# Designing a nanobody against a bacterial CPCC domain protein

How can a binder grip a surface of carboxylates, exposed backbone and only scattered hydrophobic side chains? Water solvates such polar groups well, so a binder that covers them has to replace the hydrogen bonds they give up. The surface in question belongs to a bacterial cysteine-rich CPCC domain-containing protein, and the binder is a 126-residue nanobody.

Target sequence: MAVDASLHACPCCGKRTLPERGHYDICDNCDWEDDPSQESSPDRGGGANVVSLEEARKNYAKYGVSDPVDCTR

Starting nanobody: QVQLQESGGGLVQAGGSLRLSCAASGRTSSIYAMGWYRQAPGKEREFVATISRRGRTNYADSVKGRFTISRDNAKNTVYLQMNSLKPEDTAVYYCAAIRSKRDYRLGGGVENVAYWGQGTQVTVSS

A model of the two together, with the target as the first chain:
């Protein structure tokens, strides 16, 4: 099967920035690292991202990034 | 896979400056941070500087105030501006890529580096 060239939506921000889902690629828009365990357990922090996916989504809505503590924006 | 290509090394007099460049290619979406390490003859490879995708920088104490790391995300390229060079800065400088935010948080140890460049020689003469 040919590789789909279209990008996949980031679980945090919804933008199509990921070449694949669940492969730890980092979203160019919000900086979320696509850890499949954190998508499966959205309340869990301490994975590839310090913040949970739930927290990252709130951060994105408010600050435009998944974790503003790691950013000077 | 990620490939790293260094450039900009050479011979310079003490007090002089050099700018190193490192271009990343391949699956660069898997890289959170890039940086520079160096290895002098007879010594272990040591941390010099890193920069994250978000622009957060870290420096070894021995280079703070003299070296500046910067990043052009559009080109997947990092730069090391080295000013006020000293003979003790003589080393092979290696570009490094750190794959995950977790490995970046663990610090600048060589064990946290996922990809290395081939190295570029910097020689500072007195």
């Amino acid at each position: 099967m040919a590789v789909d060239a279209s990008l996949h939506a980031c679980p945090c921000c919804g933008k199509r920035t990921l070449p694949e889902r669940g492969h730890y690629d980092i979203c160019d828009n919000c900086d979320w690292e696509d850890d499949p365990s954190q998508e499966s357990s959205p309340d869990r922090g301490g994975g590839a991202n310090v913040v949970s996916l739930e927290e990252a989504r709130k951060n994105y809505a408010k600050y435009g990034v998944s974790d503003p503590v790691d950013c000077t924006r | 896979q990620v490939q790293l290509q260094e450039s900009g090394g050479g011979l310079v007099q003490a007090g002089g400056s050099l700018r190193l460049s490192c271009a990343a290619s391949g699956r660069t979406s898997s890289i959170y941070a890039m940086g520079w390490y160096r290895q002098a003859p007879g010594k272990e490879r040591e941390f010099v500087a890193t920069i994250s995708r978000r622009g957060r920088t870290n420096y070894a104490d021995s280079v703070k105030g003299r070296f500046t790391i910067s990043r052009d995300n559009a080109k997947n390229t990092v730069y090391l501006q080295m000013n006020s060079l000293k003979p003790e800065d003589t080393a092979v400088y290696y570009c490094a890529a750190i794959r995950s935010k977790r490995d970046y948080r663990l610090g600048g140890g060589v064990e946290n580096v996922a990809y290395w460049g081939q190295g570029t020689q910097v020689t500072v003469s007195s």

Every statement about binding here comes from a prediction, and the structures are likewise computed rather than measured. Each mutant is compared with the baseline, the best design up to that point. Numbering is sequential along each chain and follows no antibody scheme. Residues belong to the nanobody unless marked as the target's.

## 1. R53P

R53P, in CDR2, is expected to help and enters the baseline. The arginine lies against target I26 and forms a salt bridge with target D28, whereas the proline rests on target D31. That salt bridge appears dispensable, perhaps because proline compensates by restricting the loop to a useful shape.

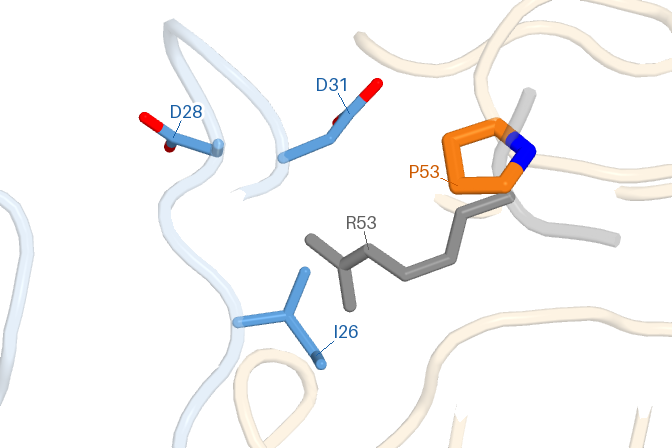
R53P near target I26, D28 and D31, with the old side chain in gray, the new one in orange and target residues in blue. Throughout, dashed lines are the polar contacts of just the one model drawn; some don't hold up in repeat predictions, and the text doesn't count them.

## 2. R105I

With R105I, in CDR3, predicted affinity is far lower. R105 leans on target V50, which might seem a good partner for isoleucine, yet the mutant cannot be placed reliably on the target. Arginine's reach or charge may matter more than a hydrophobic match.

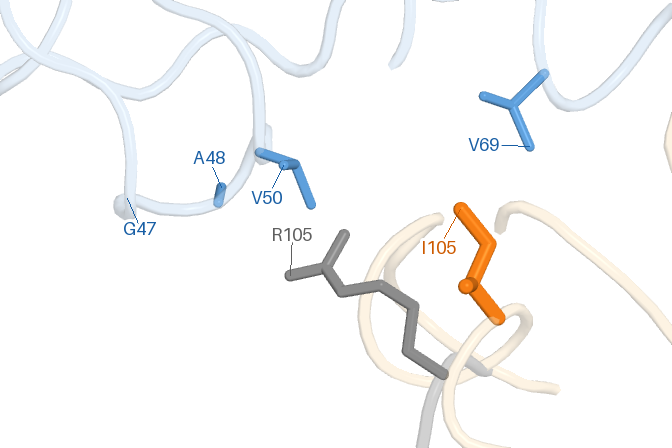
R105I with target G47, A48, V50 and V69.

## 3. S29V

The CDR1 change S29V is predicted to be severely damaging. S29 fits against target P19 and D25, hydrogen-bonds to that aspartate, and pairs backbone to backbone with target I26. No convincing complex emerges with valine, plausibly because it lacks the hydroxyl and adds branched bulk beside a carboxylate.

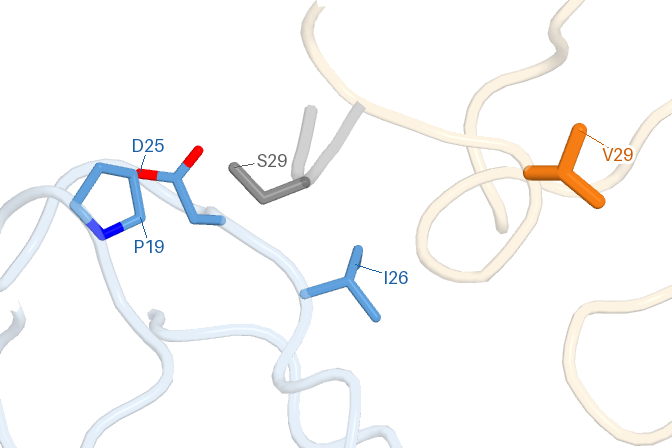
S29V overlaid on the baseline pose, with target P19, D25 and I26.

## 4. R105N

R105N ranks lower than the baseline. It replaces the arginine lying against target V50 and leaves the binding mode uncertain. The small polar amide costs less than isoleucine does, but neither offers arginine's length or positive charge.

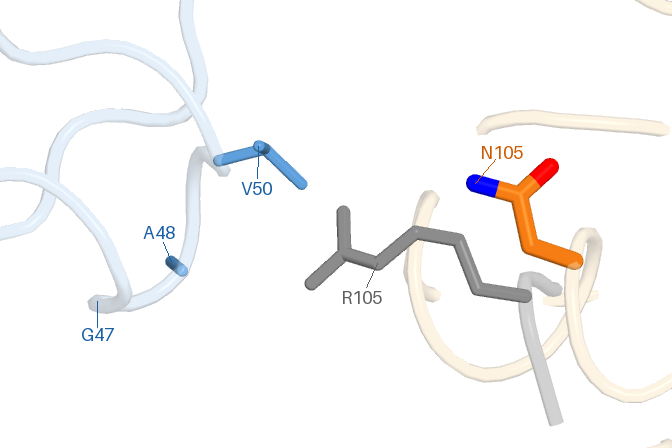
R105N beside target G47, A48 and V50.

## 5. R99Q and K101F

Together, the CDR3 changes R99Q and K101F are predicted to diminish binding sharply. In the baseline, R99 hydrogen-bonds to the backbone of target H23. K101 bonds to target N49 and the backbone of target D31, and lies along target E33, to which its own backbone bonds. The mutant has no dependable pose. A phenyl ring seems ill suited to these polar partners, but either change could be responsible.

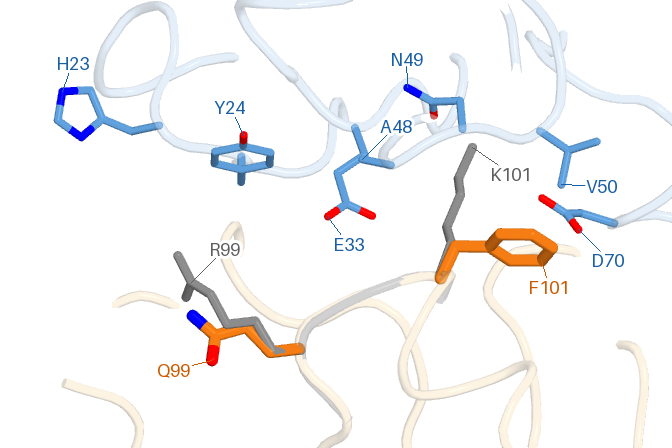
R99Q and K101F overlaid on the baseline pose, with target H23, Y24, E33, A48, N49, V50 and D70.

## 6. K101Q

K101Q is predicted to be tolerated, ranking about level with the baseline, and is not carried forward. Glutamine exchanges lysine's partners for hydrogen bonds to target D67 and D70 and the backbone of target V50, against which it also packs. Elsewhere, Y32, S52 and R56 settle against target D70, while S29 loses touch with target P19. A positive charge at position 101 thus appears optional when the side chain can still form hydrogen bonds.

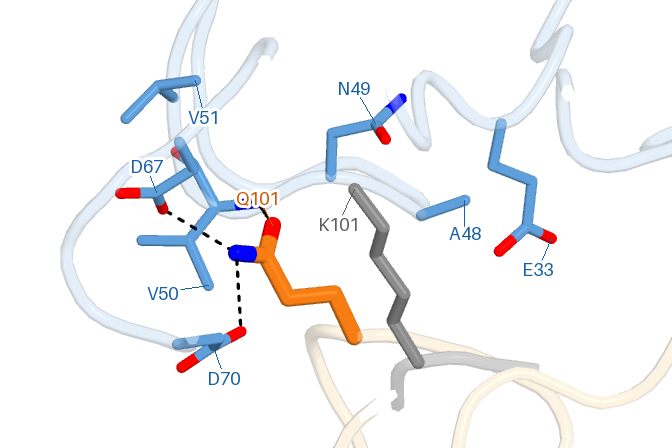
K101Q among target E33, N49, V50, D67 and D70.

## 7. R54Y

R54Y, in CDR2, is expected to hurt badly. R54 forms a salt bridge with target D31, hydrogen-bonds to the backbone of target N29, and packs against target D31, V65 and C71. The tyrosine mutant finds no clear placement. Its ring could supply packing, but it cannot replace the charge pairing.

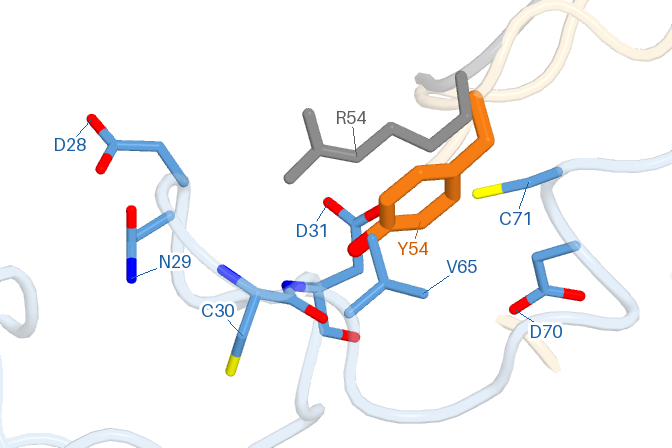
R54Y overlaid on the baseline pose, with target N29, D31, V65 and C71.

## 8. S52N and S100Y

Predicted affinity is lower when S52N in CDR2 is paired with S100Y in CDR3. S52 only grazes target D70, as S100 does target E33, and the mutant's pose is unresolved. Larger side chains may crowd the loops, though such faint contacts do not explain the loss or single out either change.

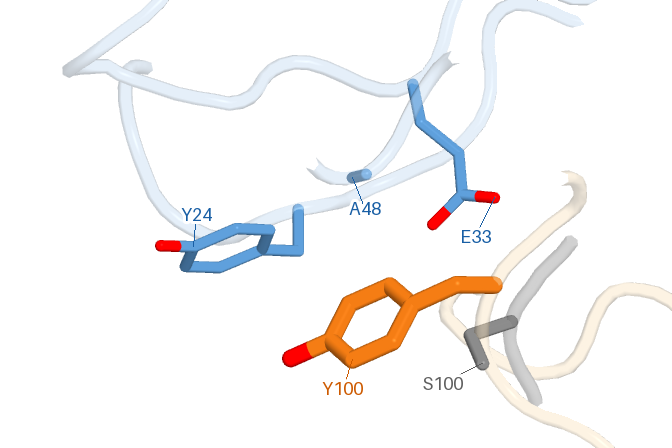
S100Y with target Y24, E33 and A48.

## 9. R54I

The R54I mutant ranks far lower. Isoleucine can reproduce neither arginine's salt bridge to target D31 nor its bond to the backbone of target N29, and no trustworthy complex results. Aliphatic and aromatic replacements both fare poorly, suggesting that packing alone is insufficient here.

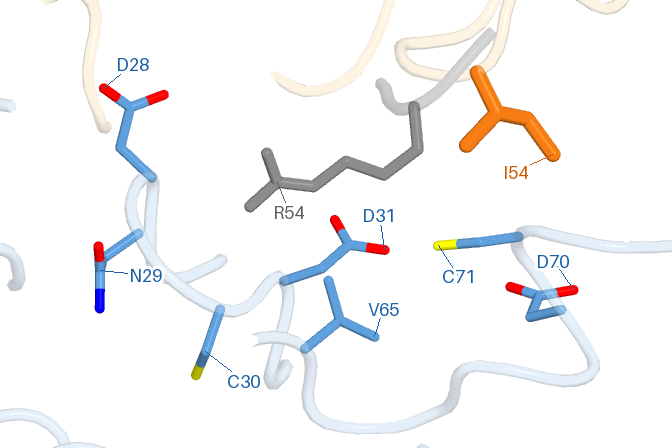
R54I near target N29, D31, V65 and C71.

## 10. R102K and G108P

R102K and G108P, both in CDR3, are predicted to boost binding, and the baseline takes on both. R102 only brushes target A48, and K102 makes no lasting contact. Position 108 has no steady partner as either glycine or proline. The contacts therefore leave the gain unexplained. An effect on loop shape is possible, but neither change can be credited alone.

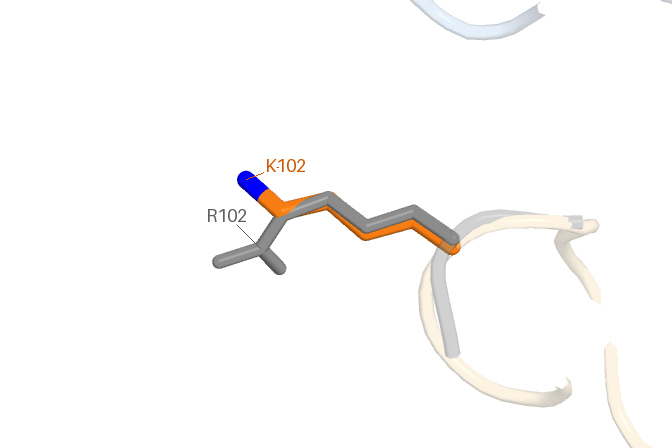
R102K, with no target residue near enough to draw.

## 11. R54Y

On the updated baseline, R54Y is predicted to be highly damaging. R54 still pairs with target D31, bonds to the backbone of target N29 and touches target V65, while tyrosine again leaves the pose in doubt. The CDR3 changes do not seem to relieve the dependence on this arginine.

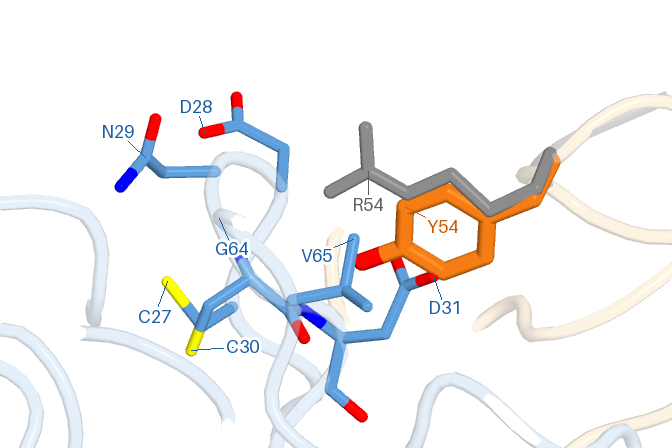
R54Y overlaid on the baseline pose, with target D28, N29, D31 and V65.

## 12. S29I and R56D

Combining S29I in CDR1 with R56D in CDR2 lowers predicted affinity steeply. The serine hydroxyl that bonds to target D25 is gone, as is the arginine resting on target T72, and the model cannot settle on a complex. Isoleucine may share valine's problem, and aspartate may be repelled by the acidic surface, but this mutant cannot separate the effects.

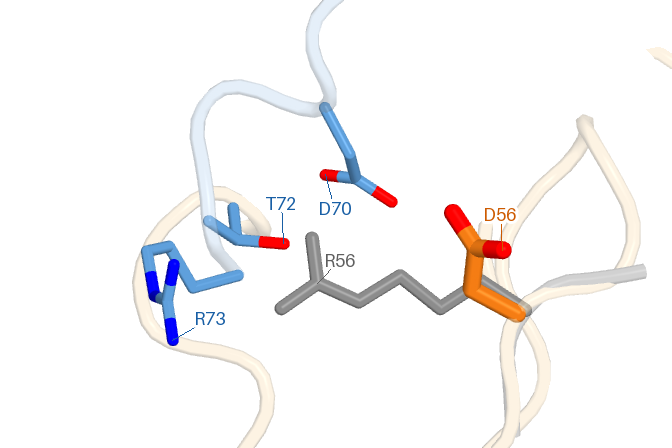
R56D overlaid on the baseline pose, with target D70, T72 and R73.

## 13. P53N

P53N is expected to hurt. In this baseline the proline only skims target D31, and asparagine makes similarly faint contact with target I26 and D31. Proline's advantage over both arginine and asparagine fits a role in shaping CDR2 better than one in direct contact.

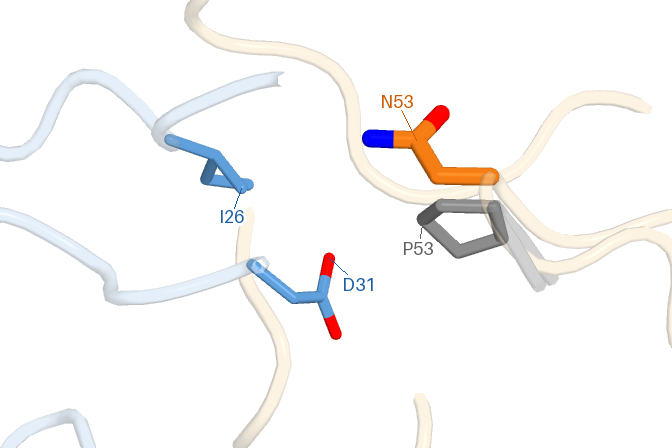
P53N beside target I26 and D31.

## 14. R54Y and Y104L

A mutant carrying R54Y and the CDR3 change Y104L ranks far below the baseline. It gives up the salt bridge to target D31 and has no reliable binding geometry. Y104 has no persistent target contact beforehand. Since R54Y alone produces a large drop, little can be learned about Y104L.

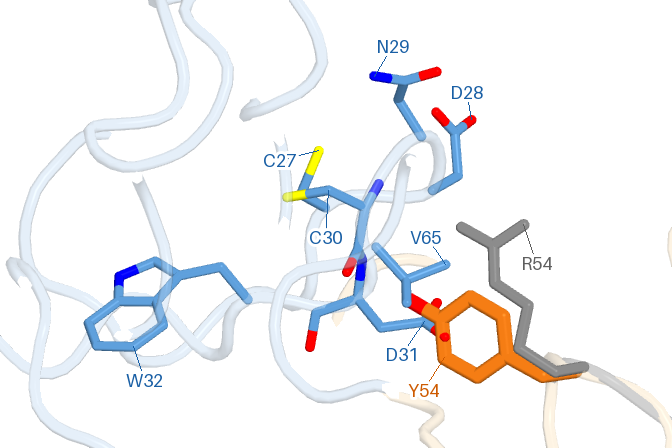
R54Y overlaid on the baseline pose, with target N29, D31, W32 and V65.

## 15. R27M and R99Y

R27M in CDR1 and R99Y in CDR3 are together predicted to diminish binding greatly. R27 forms salt bridges with target E20 and D25, while R99 at this stage only grazes target H23 and I26. The mutant cannot be positioned with confidence. Losing R27's charge pairing is a plausible cause, although R99Y may contribute too.

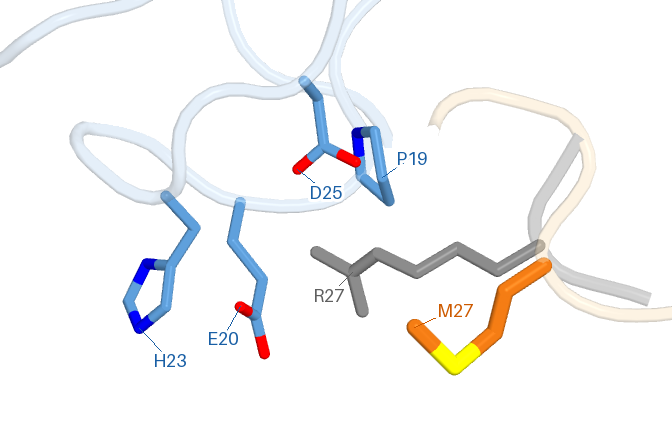
R27M overlaid on the baseline pose, with target P19, E20, H23 and D25.

## 16. S100G

S100G, in CDR3, is predicted to be advantageous and joins the baseline. Glycine, like serine, scarcely meets target E33, but other residues in the loop gain hydrogen bonds: R99 to the backbone of target Y24, and R105 to that of target G47. Glycine's conformational freedom may let these arginines approach their partners more closely.

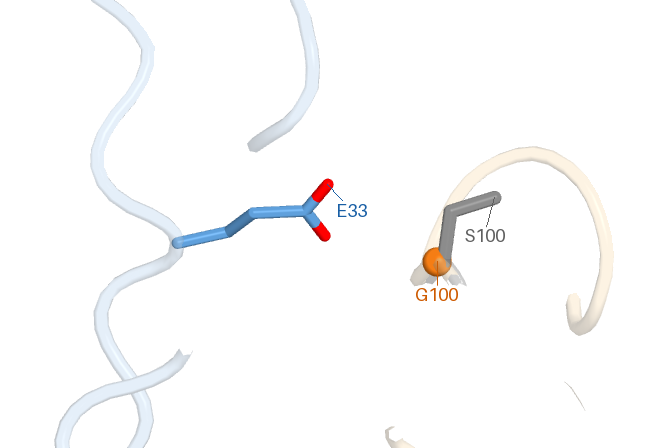
S100G next to target E33.

## 17. R99F

Predicted affinity is much lower with R99F. R99 now has a salt bridge to target E33 as well as its bond to the backbone of target Y24, whereas phenylalanine merely brushes target I26. R105 also loses its bond to target G47, suggesting that R99 helps seat the rest of the loop.

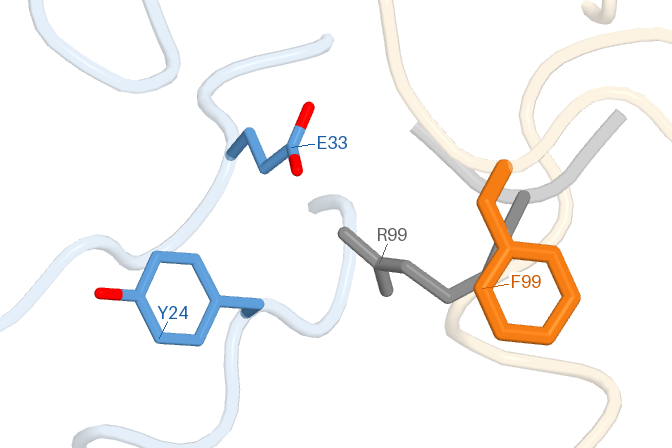
R99F with target Y24 and E33.

## The resulting design

The best design overall is mutant 16, which carries R53P, S100G, R102K and G108P. It ranks far higher than the starting nanobody, and its interface is predicted with moderate confidence.

Final sequence: QVQLQESGGGLVQAGGSLRLSCAASGRTSSIYAMGWYRQAPGKEREFVATISPRGRTNYADSVKGRFTISRDNAKNTVYLQMNSLKPEDTAVYYCAAIRGKKDYRLGPGVENVAYWGQGTQVTVSS

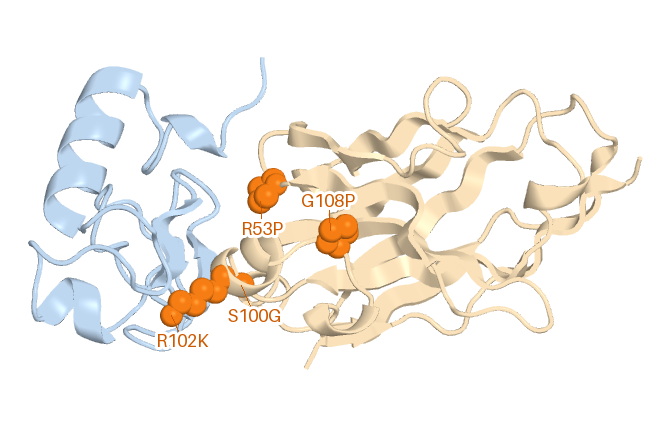
The whole final complex, with the target in pale blue, the nanobody in pale orange and side chains that differ from the start as orange spheres.

## What this target wants from a binder

The predictions favor long, positively charged side chains that meet the target's carboxylates and backbone. R54 pairs with target D31, R99 pairs with target E33, and R105 reaches the backbone of target G47 and A48 while lying on target V50. Single changes support arginine at each of these positions. R27 pairs with target E20 and D25, though it is changed only in combination.

Position 29 appears to suit a small hydrogen-bonding side chain beside target D25, and position 101 accepts lysine or glutamine. Y32 and R56 add packing against target I26 and T72, respectively. Next to the anchoring arginines, the predictions prefer proline at 53 and glycine at 100, probably for loop shape, and they favor K102 with P108 as a pair.

They disfavor hydrophobic or aromatic replacements at positions 29, 54, 99 and 105. The predicted gains come from keeping those polar contacts and adjusting the loop residues around them.